# Mutations in a minibinder against antitoxin HicB

The target is antitoxin HicB from Microbacteriaceae, with this sequence: MAGMTSSNSNSNSKPKRRFEATARREGRWWIVTVDELQAVTQARSVREIDDMATGLVSALLDLEPDDIEVHVEVQLPSEVAEAWREAGRLREQADEASRQAAELSRRAVRSLVSEQRVTQVDAAALLGISQQRVHQLAH

The starting minibinder is: SPEVSKKIKELAKKVTALGIAVAGQSAPAETMKDSTYNLFREAYKLLKDPKASKAEKRAIKILMVFLIEDLPIVLILKLIEEAKKNNQ

Predicted starting complex, target first:
């Protein structure tokens, strides 16, 4: 691996030229645009976008791929992006609600067991939960 | 390298065959877009071959430019022309 870890040989190449690209989904294609070159290419998969963008720049400007760095911003369709953001927001709300419910549950159990001196068996019956759950919440 | 030169010749034949198919409209446009994409990927992999000489890399880039700019333009113009005929 020592001679094959050529990632460390990046210091042996000249400085890379940087380009910006965007990729958006249209039909079954990712459309890759490099505005600086007013040029467009296509990719079938997200995994291949970097190679397609680099190839586009390399060919049009007659540069070596190793001398090029393309930053690609992959854009989701607005419908998808909006749905994904809303799903994330709802998940965060659910997580917070779950944390609050757990805190309140612990308080209720500890009040019954520690302050009111109710047995864990009786606390389980009163709260409608398992004895195992009462034990978990009392700790 | 003789290995890279051989692969360039094979690639050029495939690109030429695709160009003929596009000019003749012998396949659906989506199929021709798939072929263009696959040939471009093949060309790019060959461009990164460490055995490729400077002259060989230039030849590969010429094929890649054709696939990016010239071939899609020809396909688009032919599809527009067919749409005009169908509307006449």

All structures and binding outcomes here come from a predictive model, not from measurement.

1. The starting design is our first template, the best so far, against which a step is judged. We make Y37N and R41N in the binder's second helix. Tyr37 lies against the target's Trp29, Gln42, Ala43, Arg44 and Met52 and hydrogen-bonds to its Glu48, with which binder Arg41 forms a salt bridge. Predicted binding is far weaker. The model cannot place this variant reliably; the asparagines are probably too short to fill the site, but we cannot blame either alone.

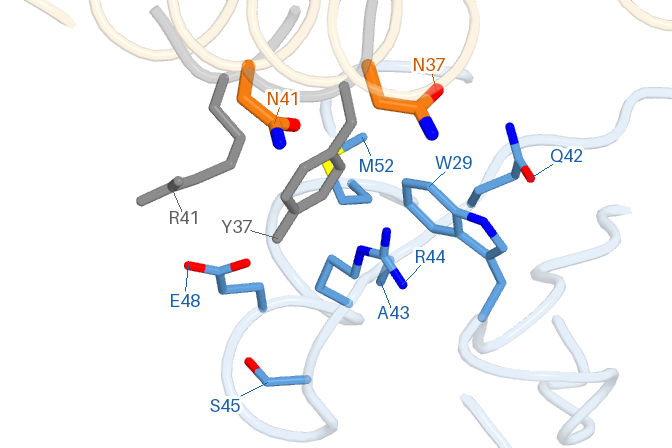
Y37N and R41N, overlaid on the template's pose near target Trp29, Arg44, Glu48 and Met52, with old side chains gray, new ones orange and target residues blue. Dashes in these pictures mark polar contacts in a single prediction; some don't hold up in repeat predictions, and the text doesn't count them.

2. K61W, in the third helix, replaces a lysine that touches target Ala59, pairs with Asp62 and Glu64 and hydrogen-bonds to the Leu63 backbone. The result is a large predicted loss, with no trustworthy pose. A bulky, neutral ring presumably cannot serve this acidic loop as a positive charge does.

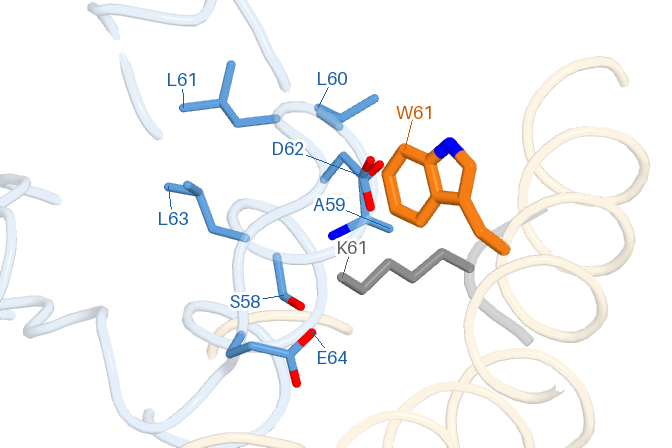
K61W, overlaid on the template's pose beside target Ala59, Asp62, Leu63 and Glu64.

3. Next is I68F, where the isoleucine rests on target Leu56. Predicted binding is about the same, so the template stays. The ring reaches target Ala39, Val40, Leu56 and Leu60, but binder Met64 and Glu69 each give up a contact, which may cancel the benefit.

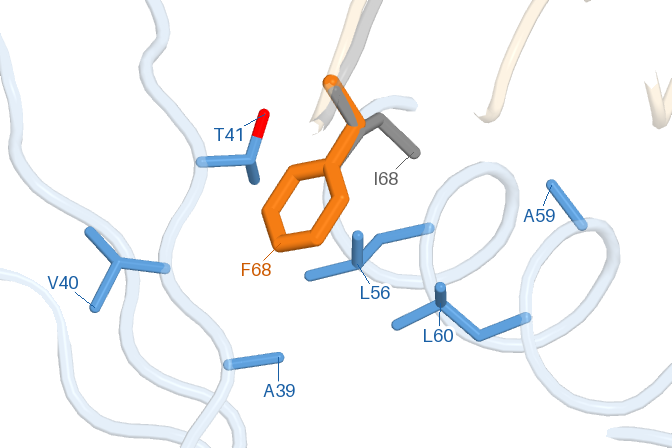
I68F with target Ala39, Val40, Leu56 and Leu60.

4. Now we combine K33N with I68E. Binder Lys33 leans on target Trp29 and hydrogen-bonds to Gln42, while binder Ile68 meets target Leu56. This variant is inferior by the score, and its placement is uncertain. A charge facing a hydrophobic patch is a plausible cause, though the two mutations are not separated.

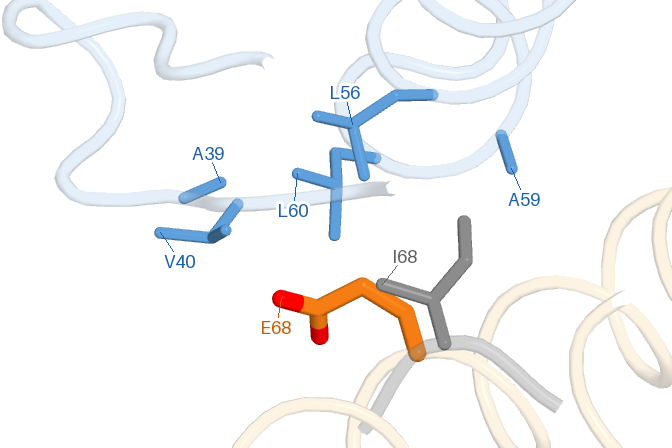
I68E with target Val40, Leu56 and Leu60.

5. I62Q and L75R change two third-helix residues, neither in steady contact with the target. We get a predicted gain, and this becomes the template. The new side chains make no lasting contact either. Elsewhere, the backbone of binder Lys33 bonds to target Gln42, binder Ile68 reaches target Leu60, and binder Glu81 pairs with target Arg24. The effect may be indirect, and the credit belongs to the pair.

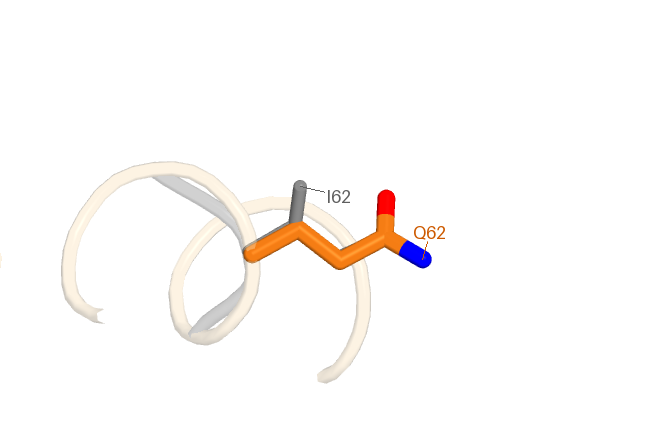
I62Q, with no target residue near enough to draw.

6. Y37W enlarges the ring that sits among target Trp29, Ala43, Arg44 and Met52 and hydrogen-bonds to Glu48. Predicted binding is weaker. Tryptophan touches target Trp29, Gln42 and Arg44 but misses Ala43, Met52 and Glu48, suggesting that tyrosine's shape and hydroxyl fit this site better.

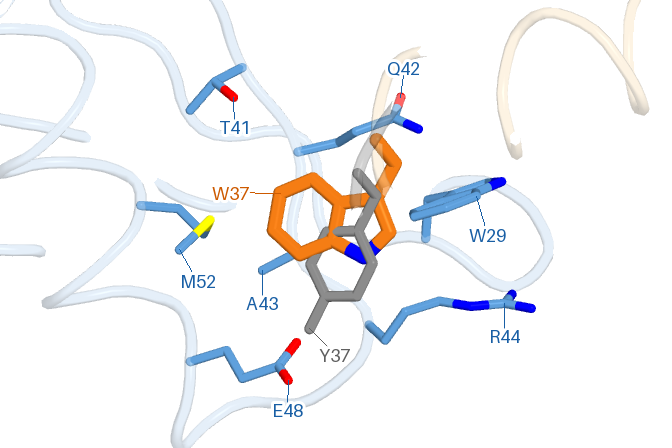
Y37W among target Trp29, Gln42, Arg44, Glu48 and Met52.

7. With K48L we replace a second-helix lysine that touches target Pro65. The score is essentially level, and we keep the lysine. Leucine touches the same proline, so this contact apparently needs no charge.

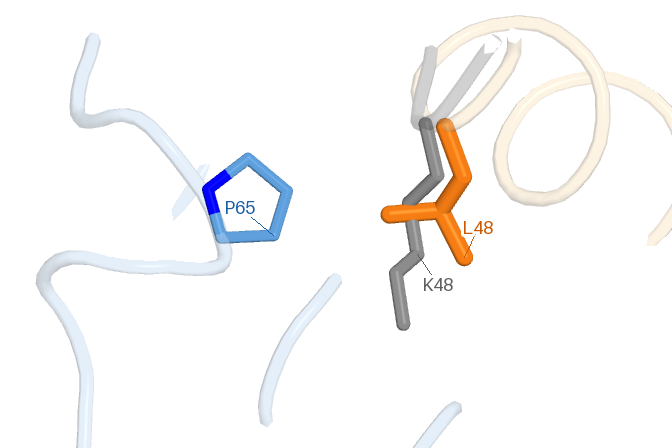
K48L beside target Pro65.

8. K33A trims the lysine that lies on target Trp29 and bonds through its backbone to target Gln42. The variant is far superior by the score and becomes the template. Alanine still touches Trp29; binder Tyr37 now presses against target Glu48, and binder Ile73 against Gln42. Binder Glu81 and Lys84 lose their salt bridges. Perhaps removing a long, positive side chain lets the helix settle better on the target.

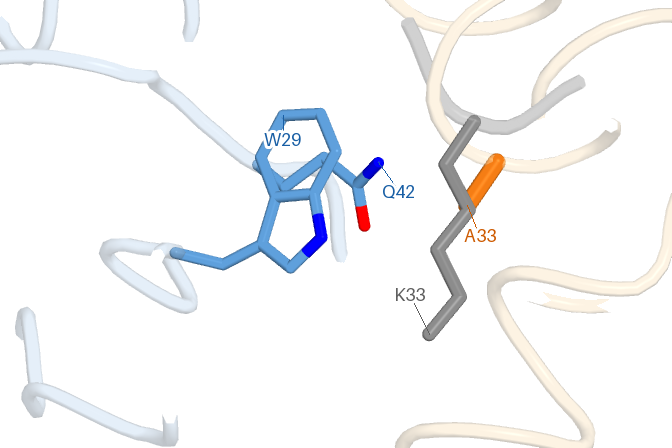
K33A beside target Trp29 and Gln42.

9. One position along, D34L replaces an aspartate that forms a salt bridge with target Arg44. This step is a predicted loss. Leucine rests on target Trp29 instead, and binder Ile73 picks up target Ile31. A purely hydrophobic side chain may be a poor neighbor for the arginine.

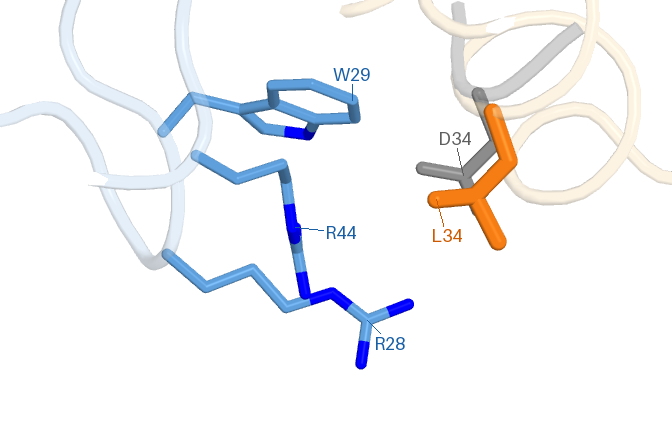
D34L with target Arg28, Trp29 and Arg44.

10. R41K exchanges the arginine that pairs with target Glu48 and touches Met52. Predicted binding hardly moves, and the template stands. Lysine makes both contacts, so either long, positive side chain seems adequate.

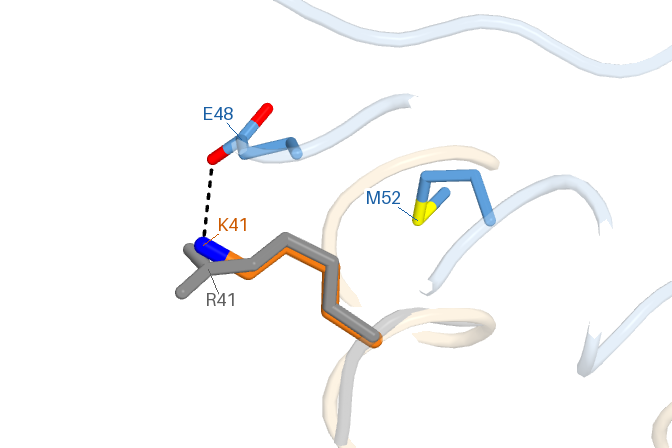
R41K with target Glu48 and Met52.

11. F40W alters the second-helix phenylalanine lying on target Met52 and Gly55. By the score, it is far inferior. Tryptophan keeps both contacts and adds target Leu56, so the contacts do not explain the result. The double ring may be too broad for the space between binder and target helices.

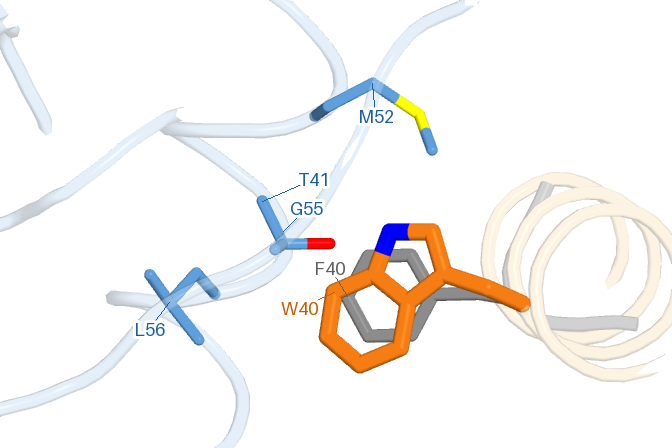
F40W against target Met52, Gly55 and Leu56.

12. E30Y and L47Y come together, toward opposite ends of the second helix. Binder Glu30 has no stable partner in this template, and binder Leu47 touches target Pro65. The predicted loss is large. The new Tyr30 meets target Trp29, while Tyr47 keeps Pro65 and hydrogen-bonds to target Glu64. Other polar contacts appear too, but binder Tyr37 loses its packing against target Trp29 and Glu48, and binder Lys57 its bridge to Glu64. One or both new rings may displace more useful interactions.

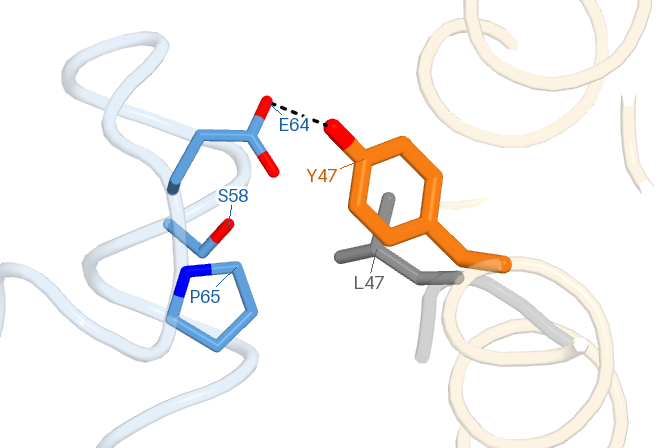
L47Y near target Ser58, Glu64 and Pro65.

13. P72M replaces a proline within the third helix that has no consistent target contact. Predicted binding is stronger, and we carry this forward as the template. Methionine only grazes target Gln38. Binder Thr36 gains a hydrogen bond to target Gln42 and binder Leu71 meets target Val40 and Thr41, while binder Glu69 and Ile73 each lose a contact. Proline disrupts helical hydrogen bonding, so the benefit probably comes from a more regular helix.

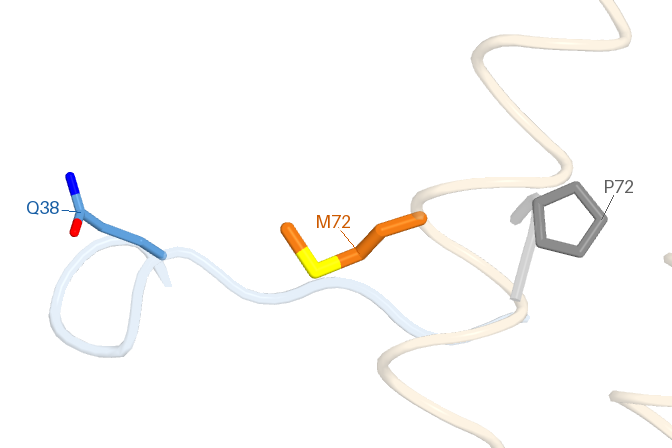
P72M near target Gln38, with the previous binder overlaid on the new pose.

14. Y44L removes a second-helix ring spanning target Asp51, Thr54, Gly55 and Pro65. We see neither a predicted gain nor a loss, and tyrosine stays. Leucine touches target Asp51 and Met52, and binder Lys48 forms a salt bridge with Asp51, possibly compensating for the smaller footprint.

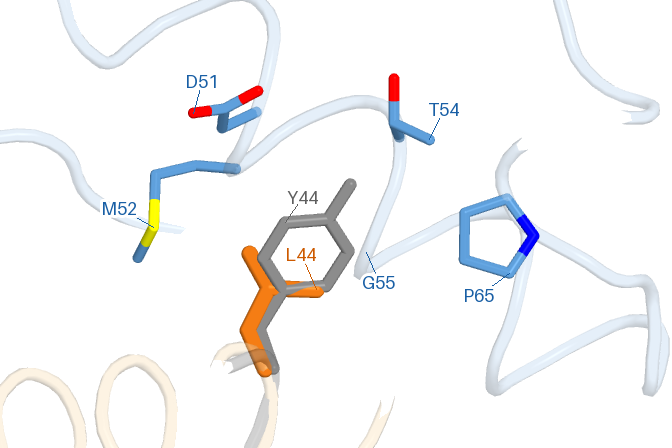
Y44L with target Asp51, Met52, Thr54, Gly55 and Pro65.

15. This step joins D34T and F40Y. The aspartate now pairs with target Arg28 and Arg44, and the phenylalanine covers target Met52 and Gly55. The score is much the same, leaving the template in place. Threonine just brushes target Trp29 and Arg44. Tyrosine keeps the ring's contacts, adds target Thr41 and hydrogen-bonds to the backbone of Met52 and Leu56, although binder Tyr37 loses Met52. The mutations may each be harmless, or may offset one another.

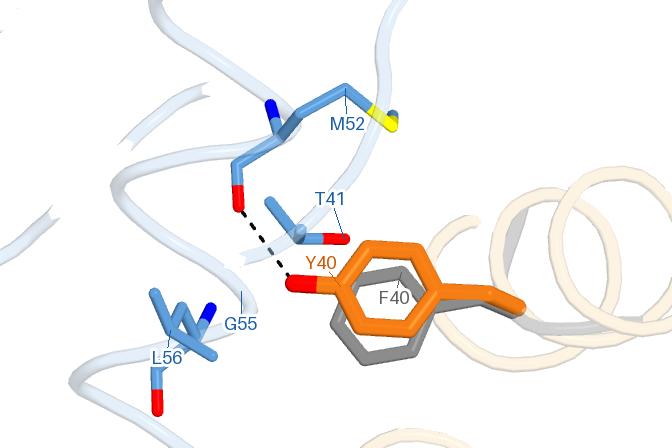
F40Y with target Thr41, Met52, Gly55 and Leu56.

16. K61R returns us to the lysine that engages target Ala59, Asp62, Glu64 and the Leu63 backbone. Predicted binding is comparable, so we retain lysine. Arginine keeps both salt bridges, drops the backbone bond and touches target Ser58. Together with step 2, this suggests that the positive charge is what matters.

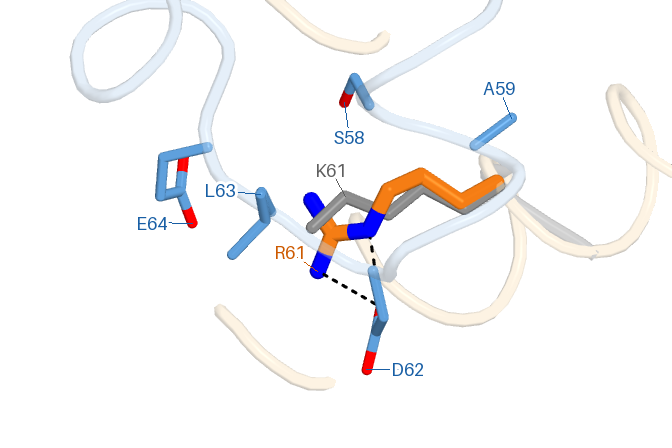
K61R beside target Ser58, Ala59, Asp62 and Glu64.

17. In I68Y, the outgoing isoleucine touches target Leu56 and Leu60. The variant roughly ties with the template and is not kept. Tyrosine holds both leucines and adds target Ala39, while target Val40 trades binder Leu71 for Met72 and Arg75. As in step 3, a ring seems to fit without offering an advantage.

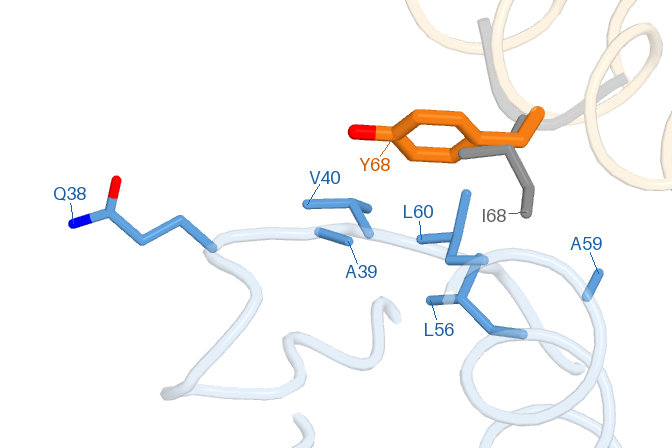
I68Y with target Ala39, Val40, Leu56 and Leu60.

18. Here we pair A33K with Y37R. The alanine's backbone bonds to target Gln42, and the tyrosine contacts target Trp29, Ala43, Arg44, Glu48 and Met52. Predicted binding is much weaker. Lysine keeps the backbone bond and lies against Trp29 and Gln42; arginine forms a salt bridge with Glu48 but leaves Ala43 and Met52. Undoing step 8 probably hurts, and losing the ring may add to the cost.

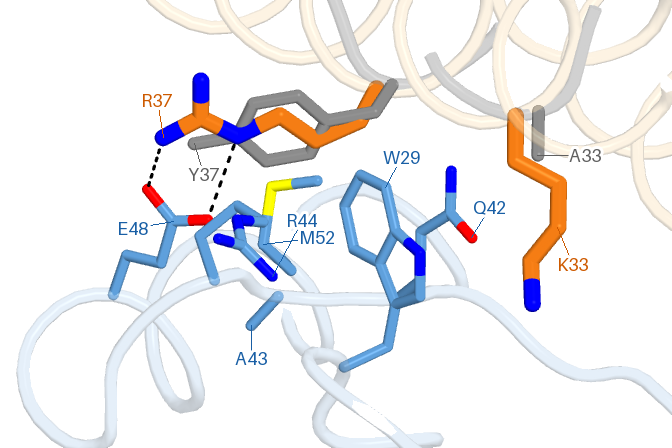
A33K and Y37R among target Trp29, Gln42, Arg44, Glu48 and Met52.

The best design overall is the template from step 13, far superior to the start by the score and with a confidently modelled interface. It carries K33A, I62Q, P72M and L75R: SPEVSKKIKELAKKVTALGIAVAGQSAPAETMADSTYNLFREAYKLLKDPKASKAEKRAIKQLMVFLIEDLMIVRILKLIEEAKKNNQ

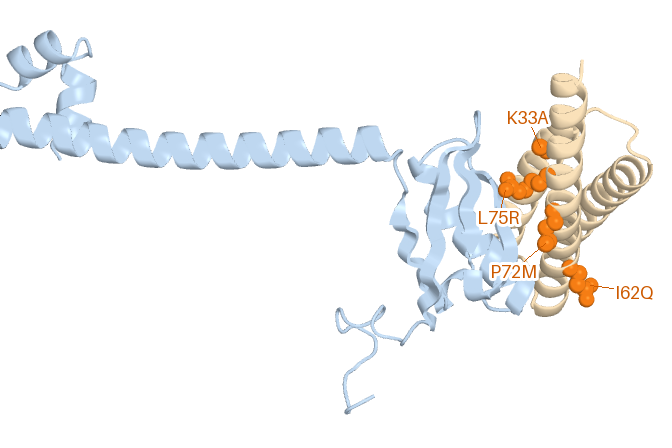
The final complex, with the target pale blue, the binder pale orange and side chains that differ from the start as orange spheres.

So what does this target want from a binder? On the second helix, the predictions favor tyrosine at 37, reaching from target Trp29 to Glu48 and Met52, with a small alanine nearby at 33. They favor a single aromatic ring at 40, over target Met52 and Gly55, and a polar residue at 34, where aspartate pairs with the target's arginines. Position 41 accepts arginine or lysine, and 44 accepts tyrosine or leucine.

On the third helix, they favor a positive charge at 61 for target Asp62 and Glu64, isoleucine or an aromatic ring at 68 for target Leu56 and Leu60, and methionine over proline at 72. Binder Gln62 and Arg75 are favored as a pair. In the final model, Arg75 reaches target Glu26 and Ile31, while binder Leu71 covers the target strand from Val40 to Gln42.

The predictions argue against tryptophan at 37, 40 or 61, leucine at 34 and lysine at 33. Asparagines at 37 and 41, arginine at 37, tyrosines at 30 and 47, and asparagine at 33 with glutamate at 68 are also suspect, though tested only in pairs. Extra contacts from a larger side chain are not enough here: every predicted gain comes with changes in how other binder residues meet the target.